# Changes to a nanobody designed against ribokinase

The target is ribokinase from Gammaproteobacteria.

Target sequence: MQNAGSLVVLGSINADHILNLQSFPTPGETVTGNHYQVAFGGKGANQAVAAGRSGANIAFIACTGDDSIGESVRQQLATDNIDITPVSVIKGESTGVALIFVNGEGENVIGIHAGANAALSRRWWKRNVSVLPTRQHY

Starting nanobody, numbered sequentially rather than by an antibody scheme: QVQLVESGGGLVQAGGSLRLSCAASGIIFSKSGMAWYRQDPGKQRALVARISTISVAMYDDSVKGRFTISRDNAKNTVHLQMNSLKPEDTAVYYCNAWDYRRNVNYWGQGTQVTVSS

Structure prediction before any mutation:
Amino acid sequence: MQNAGSLVVLGSINADHILNLQSFPTPGETVTGNHYQVAFGGKGANQAVAAGRSGANIAFIACTGDDSIGESVRQQLATDNIDITPVSVIKGESTGVALIFVNGEGENVIGIHAGANAALSRRWWKRNVSVLPTRQHY
Amino acid sequence: QVQLVESGGGLVQAGGSLRLSCAASGIIFSKSGMAWYRQDPGKQRALVARISTISVAMYDDSVKGRFTISRDNAKNTVHLQMNSLKPEDTAVYYCNAWDYRRNVNYWGQGTQVTVSS
Repeated sequence: MQNAGSLVVLGSINADHILNLQSFPTPGETVTGNHYQVAFGGKGANQAVAAGRSGANIAFIACTGDDSIGESVRQQLATDNIDITPVSVIKGESTGVALIFVNGEGENVIGIHAGANAALSRRWWKRNVSVLPTRQHY
Repeated sequence: QVQLVESGGGLVQAGGSLRLSCAASGIIFSKSGMAWYRQDPGKQRALVARISTISVAMYDDSVKGRFTISRDNAKNTVHLQMNSLKPEDTAVYYCNAWDYRRNVNYWGQGTQVTVSS
């Protein structure tokens, strides 16, 4: 039996837009895909979800935009019992995005826009993180 | 019914200190994020400091190193220790509680902080 603890995760939040298509388009080409999905991703979000589902008390330090995608991601994380109070909503920014094409051979190409993730500073968070003396540290 | 009652504001000279307190009732305090916001005349409320349910603290850049947010879950209180105060810190300060699971925010009535030169 593993014991639940208190953990702090610092990292990114993305919306991953995934289009399956037969072949990648060349410049100027329009290609019709056969499957489309949106998944919430980012290294920080994935780590926080995994830990929260394992029963840990998780506080997640991250940034989203003030857009509808950011609202959806924050709500999903709260549903997974993650303390999202340290998630900053960056006014006038979009939530981080990955545009992912997957071809018929399973290869991908990815374009990203960091969006609100660019506001996350590891130096800033290290100076501002306060942890109870009797709880886990990072 | 939820109540957030701020105290500890007042008039202080530049370089001085104040300790703001907020007593919360009618919420599950241990499951709420707590924060202090400030409001300048004609502006929207701006975050000053925020503290998670497990005491992870975050600060606006303008107050880092001078202000410390803390919480006492046994007493349902949150505090803002304000050191090295500047005239620019003059504002109405609001206590905020966020029940993030229900996505509901609660606000106090505010306490005035005035820093004279």

All structures and binding outcomes here come from prediction, and none is measured.

## 1. Y100H

The starting design is the first template. Its Y100, in CDR3, lies against target loop residues I82, D83, I84 and T85. The Y100H variant is predicted to bind the target less well. No reliable pose emerges, but the smaller, more polar histidine may cover this loop less effectively.

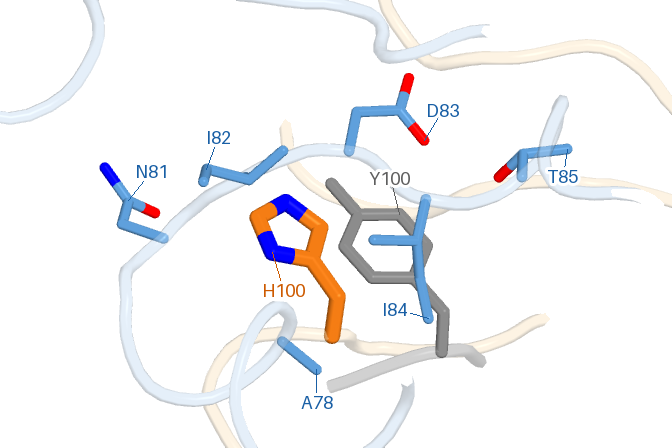
Y100H beside target I82 to T85, with the old side chain gray, the new one orange and target residues blue. Dashes in these pictures mark polar contacts in a single prediction; a bond that most other predictions lack is treated as absent in the text.

## 2. S52D

Binder S52, in CDR2, rests against target P86. Predicted binding after S52D is worse than that of the template. The variant's placement is uncertain; one possibility is that a carboxylate is costly to bury beside a proline and near the target's acidic D83.

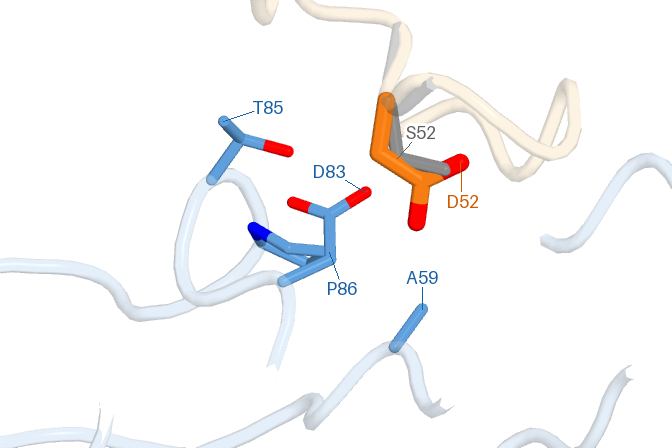
S52D, laid onto the template's pose, with target A59, D83, T85 and P86.

## 3. Y100D

Aspartate replaces the binder tyrosine that covers target I82 to T85. According to the structural model, Y100D decreases binding. The new contacts cannot be assigned. Together with Y100H, the result suggests that this position prefers a large, mostly nonpolar ring, and repulsion from target D83 may add to the cost.

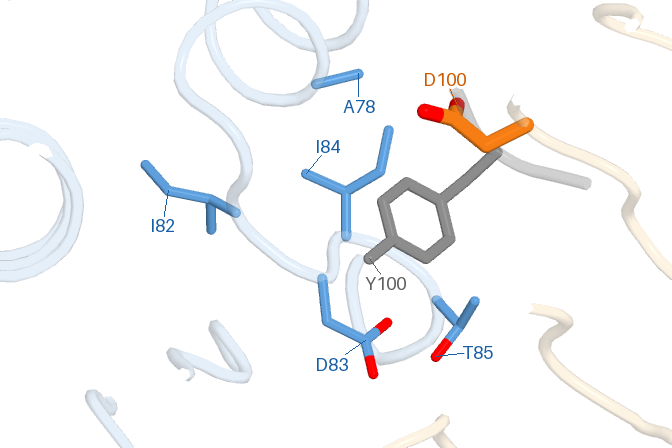
Y100D, laid onto the template's pose, with target A78 and I82 to T85.

## 4. I54V + W98Q

Binder I54, in CDR2, touches target strand residues S6 and A59, while W98, in CDR3, meets target I84 and T85. Modeled binding deteriorates after I54V + W98Q, and no dependable pose remains. Both changes remove nonpolar surface, so either or both could be responsible.

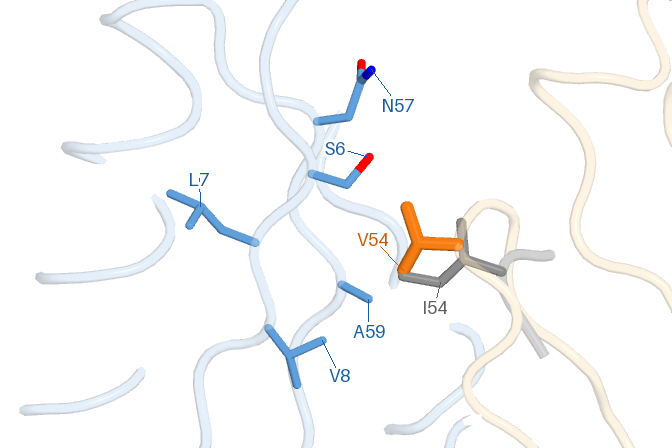
I54V with target S6, L7, V8, N57 and A59.

## 5. N103F

Binder N103, in CDR3, only grazes target E71. When N103F is introduced into the template, predicted binding declines. The variant has no well-defined placement, and so marginal an original contact does not explain the loss.

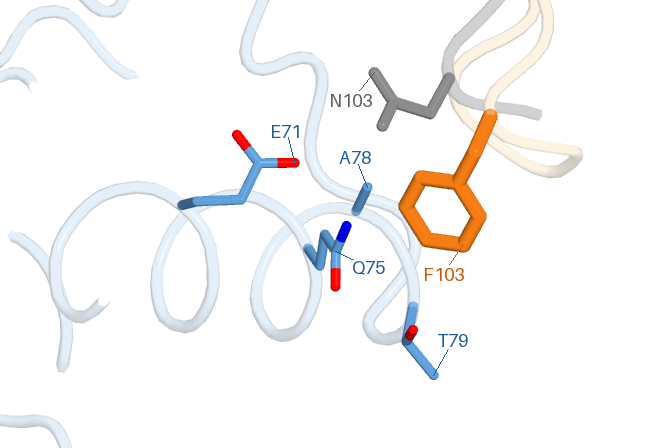
N103F with target E71, Q75, A78 and T79.

## 6. T53N + W98Y

Binder T53, in CDR2, hydrogen bonds to target D83 through both backbone and side chain, and W98 lies against target I84 and T85. When T53N + W98Y is modeled, the complex is destabilized. Its geometry is unresolved. Asparagine may misplace a hydrogen bond, or tyrosine may cover less than tryptophan, but the effects cannot be separated.

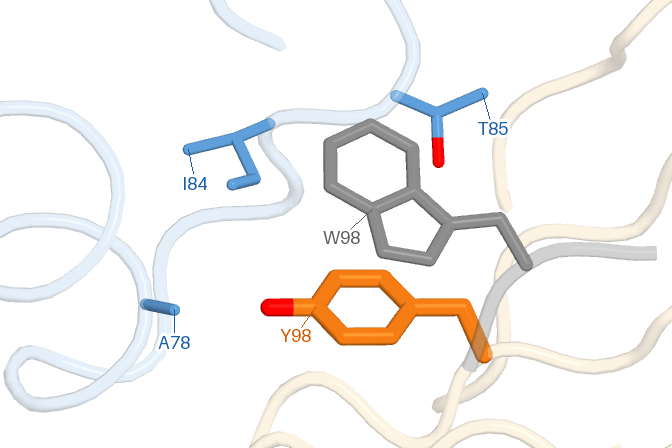
W98Y with target A78, I84 and T85.

## 7. R50S

Binder R50, in CDR2, donates a hydrogen bond to the backbone of target T85. The R50S variant is expected to bind more weakly than the template. It cannot be placed with confidence, though serine is probably too short to reach the same backbone.

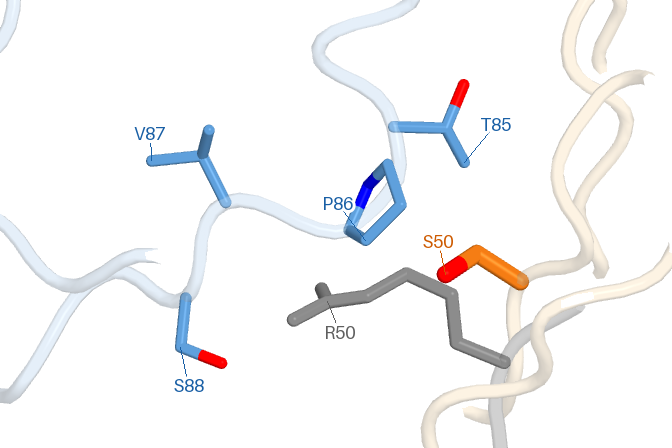
R50S with target T85, P86, V87 and S88.

## 8. I54F

Phenylalanine replaces the binder isoleucine that touches target S6 and A59. Predicted binding after I54F is better than that of the template, and this variant becomes the new template.

The ring keeps both contacts and adds target L7, N57 and I58, apparently spanning the neighboring strands more fully. Elsewhere, binder S55 gains a backbone-to-backbone hydrogen bond with target L132, binder V56 reaches target V8, and binder R101 hydrogen bonds to target N81. A better fit at one site may thus settle other parts of the interface.

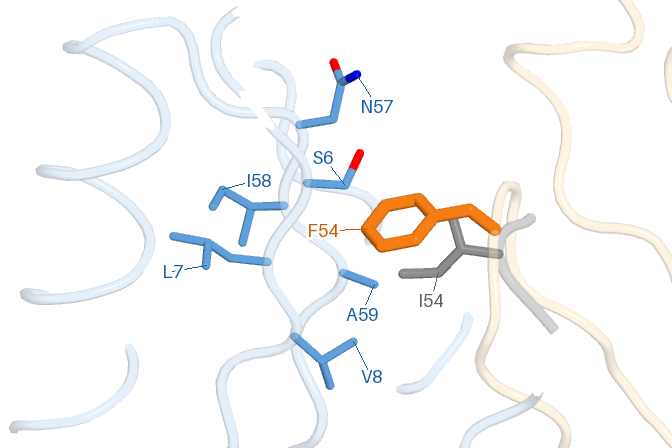
I54F with target S6 to V8 and N57 to A59.

## 9. S52D + V56I

In this template, binder S52 touches target T85 and P86, and V56, also in CDR2, sits among target V8, I61 and P86. According to the model, S52D + V56I greatly decreases binding. No trustworthy pose results. Aspartate is already unfavorable alone in variant 2, so the loss says little about isoleucine.

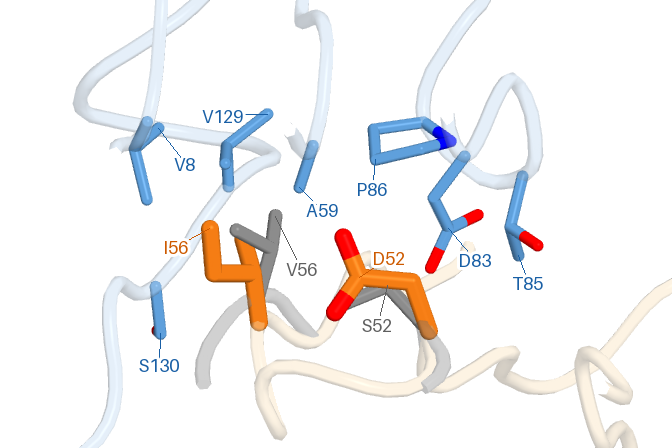
S52D + V56I, laid onto the template's pose, with target V8, D83, T85 and P86.

## 10. S55G

Binder S55, in CDR2, pairs its backbone with that of target L132. Computed binding deteriorates after S55G. The glycine only brushes target S130 and L132. Binder T53 also loses its packing against target D83, M58 its contact with target V129, and Y59 its backbone hydrogen bond with target N128. In this sequence context, glycine's flexibility may loosen CDR2.

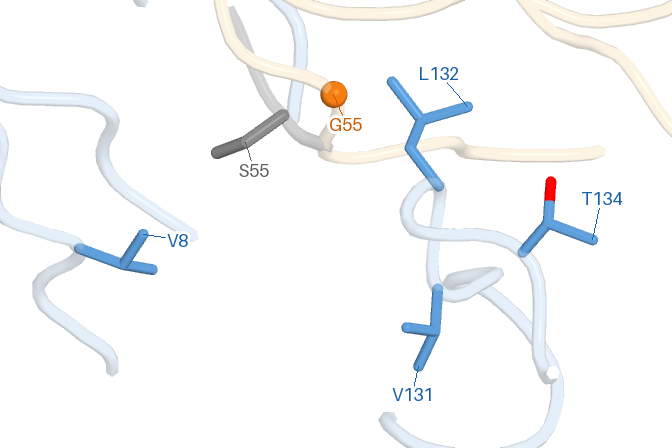
S55G with target V8, V131, L132 and T134.

## 11. Y59R + Y100F

Binder Y59, in CDR2, shares a backbone hydrogen bond with target N128, and Y100 lies against target I82, D83 and I84. When Y59R + Y100F is introduced, predicted binding improves, and both changes enter the template.

R59 keeps the backbone bond, and F100 still covers target D83 and I84. No added contact explains the gain, and neither change can be credited alone. The tyrosine hydroxyl at position 100 does appear dispensable when the six-membered ring remains.

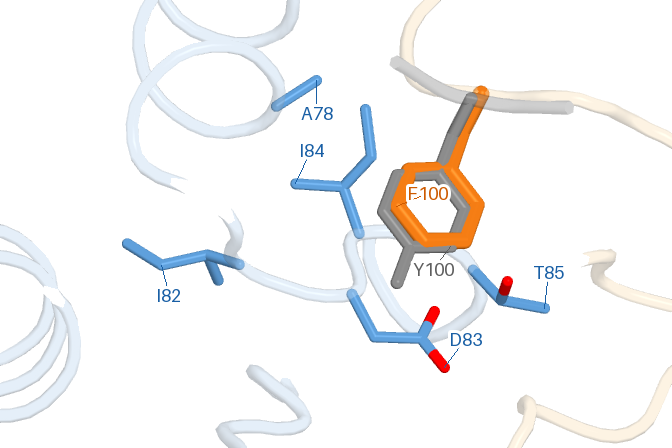
Y100F with target A78 and I82 to T85.

## 12. R59Y + R101L

Binder R59 pairs with the backbone of target N128, and R101, in CDR3, hydrogen bonds to target N81. With R59Y + R101L, the modeled complex is destabilized. The restored tyrosine keeps the backbone pairing and adds a further hydrogen bond with target N128, while L101 bonds through its backbone to target Q75. Losing the bond to target N81 may matter, but so may losing arginine at position 59.

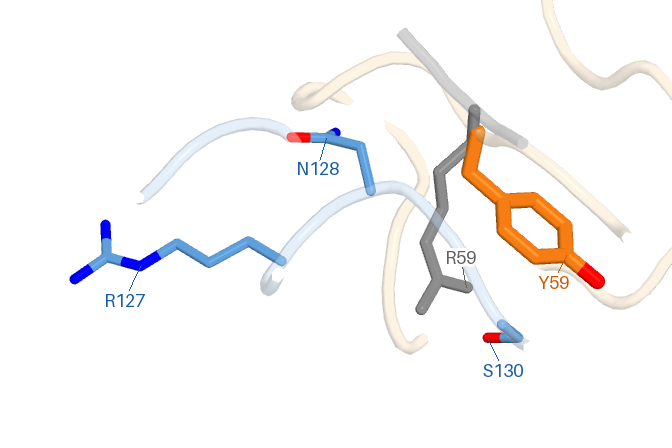
R59Y with target R127, N128 and S130.

## 13. R50Y

Binder R50 now hydrogen bonds to the backbone of target T85 and V87 and leans against T85. The R50Y variant is predicted to bind far less well. Its pose is uncertain. Like serine, tyrosine probably cannot replace a long, flexible side chain that offers several hydrogen bond donors to backbone carbonyls.

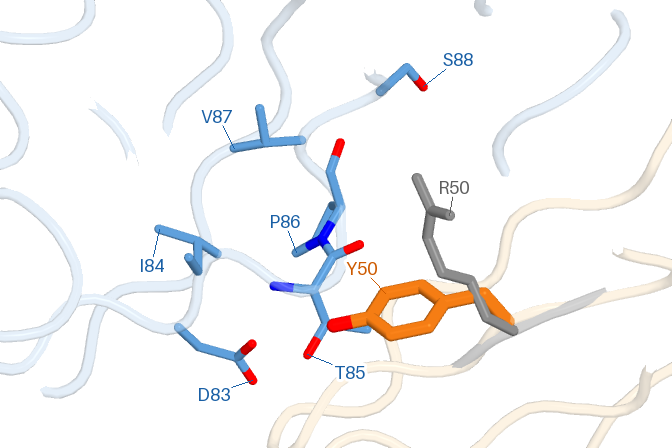
R50Y, laid onto the template's pose, with target D83 to S88.

## 14. S55G + V56T

Binder S55 bonds to the backbone of target L132, and V56 nestles against target V8, I61 and P86. Predicted binding after S55G + V56T is far worse than that of the template. No clear arrangement emerges. Threonine has valine's shape but would bring a hydroxyl into nonpolar surroundings, perhaps compounding the glycine penalty of variant 10.

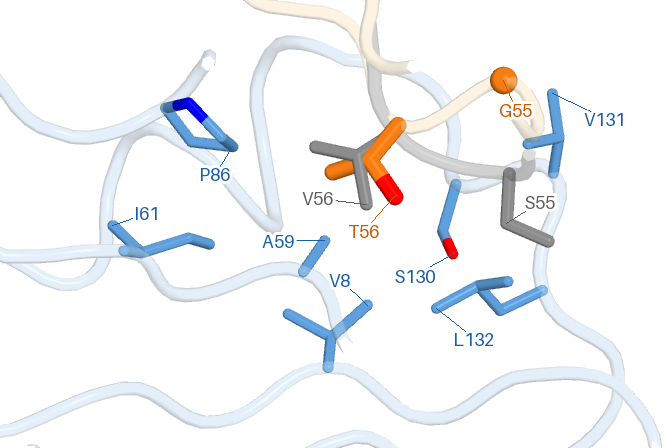
S55G + V56T with target V8, I61, P86 and L132.

## 15. R50L + W98T

Binder R50 engages the backbone of target T85 and V87, and W98 covers target I84 and T85. According to the model, R50L + W98T sharply decreases binding.

L50 still touches target T85 but makes no hydrogen bonds, and T98 has no consistent partner. New contacts of binder I51 with target L132 and binder K64 with target R127 do not compensate. The likely cause is a weaker hold on the target loop, with each change's share unknown.

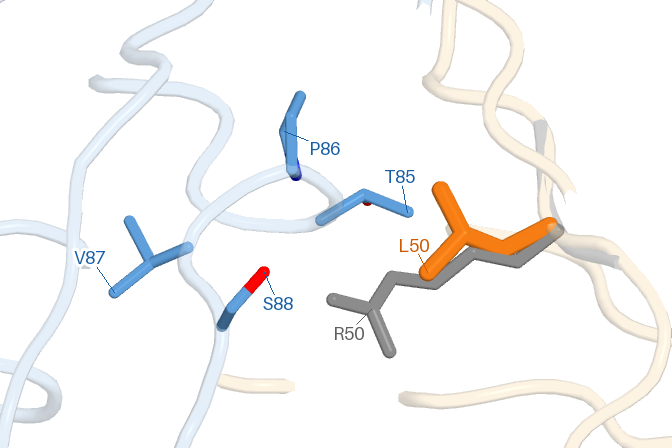
R50L with target T85, P86, V87 and S88.

## 16. I51H + F54T

Binder I51, in CDR2, makes only glancing contact with target T85, whereas F54 spreads over target S6, L7 and N57 to A59. Modeled binding deteriorates greatly after I51H + F54T, leaving no reliable pose. Removing the ring favored in variant 8 is a plausible cause, although histidine may also disturb CDR2.

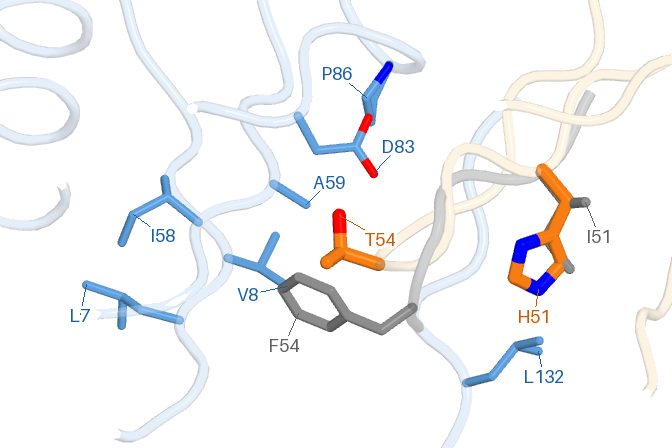
I51H + F54T, laid onto the template's pose, with target L7, I58, A59, P86 and L132.

## 17. S52A + S55G

Binder S52 touches target T85 and P86, and S55 pairs with the backbone of target L132. When S52A + S55G is introduced, predicted binding improves, and both changes are kept.

A52 rests against target P86, and G55 retains the backbone bond that it loses in variant 10. Alanine may suit the nonpolar proline and steady the turn enough to accommodate glycine. However, S52A is not tested alone, and the template now includes Y59R + Y100F, so the source of the gain remains open.

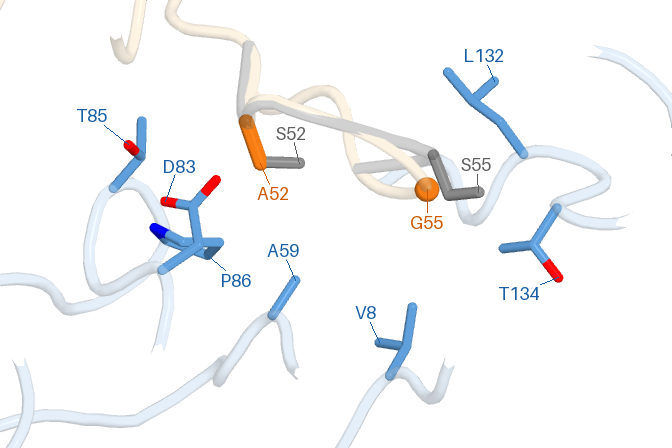
S52A + S55G with target T85, P86, L132 and T134.

## 18. F54W

Binder F54 contacts target S6, L7, N57, I58, A59 and T134. When F54W is modeled, the complex is strongly destabilized. Tryptophan keeps target S6, L7 and A59 and reaches V8, but gives up N57, I58 and T134. Binder V56 exchanges target V8 for A59, and binder R50 gains contact with target P86. The larger ring seems to sit differently and displace its neighbor, which suggests that the site has a size limit.

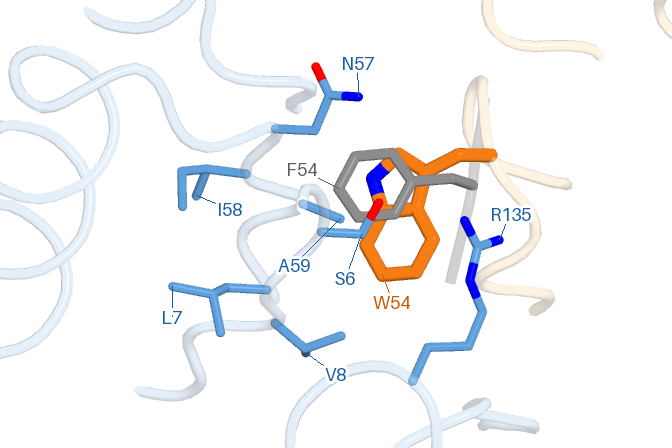
F54W with target S6 to V8, N57 to A59 and R135.

## The best design and what the target favors

Variant 17 is the best overall. It carries I54F + Y59R + Y100F + S52A + S55G and is predicted to bind far better than the starting design, with a confidently modeled interface.

Final sequence: QVQLVESGGGLVQAGGSLRLSCAASGIIFSKSGMAWYRQDPGKQRALVARIATFGVAMRDDSVKGRFTISRDNAKNTVHLQMNSLKPEDTAVYYCNAWDFRRNVNYWGQGTQVTVSS

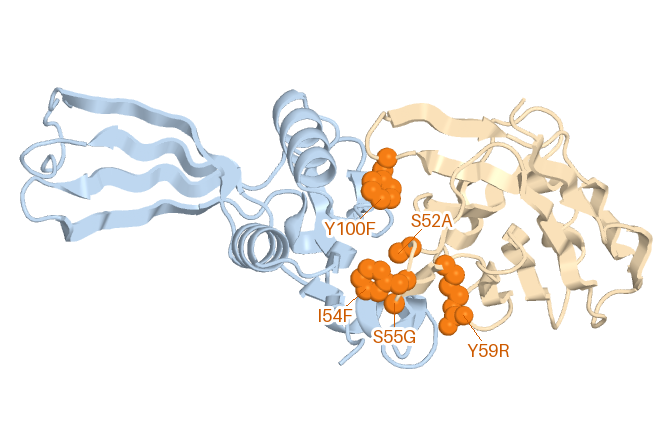
The whole final complex, with the target pale blue, the binder pale orange and side chains that differ from the start as orange spheres.

The predictions favor an interface carried mainly by CDR2. At binder position 54, phenylalanine fits the target strands better than isoleucine or tryptophan. Nonpolar V56 meets target V8, I61 and P86, and M58 meets target P86, W124 and V129. The backbones of binder G55, A57 and R59 pair with those of target L132, S130 and N128, and framework D61 adds a salt bridge to target R127.

Along target N81 to S88, the models favor hydrogen bond donors combined with aromatic cover. Binder R50 bonds to target T85, V87 and S88, T53 to target D83, and R101 to target N81. Binder W98 and F100 lie over the loop, and a small, uncharged residue at position 52 suits target P86.

The predictions argue against aspartate at binder position 52 or 100, histidine at 100, phenylalanine at 103, tryptophan at 54 and the loss of R50. They also discourage altering I51, T53, V56, W98 or R101, though that evidence comes only from paired changes. Glycine at 55 is favored only in the variant that also has alanine at 52, so the two are best kept together.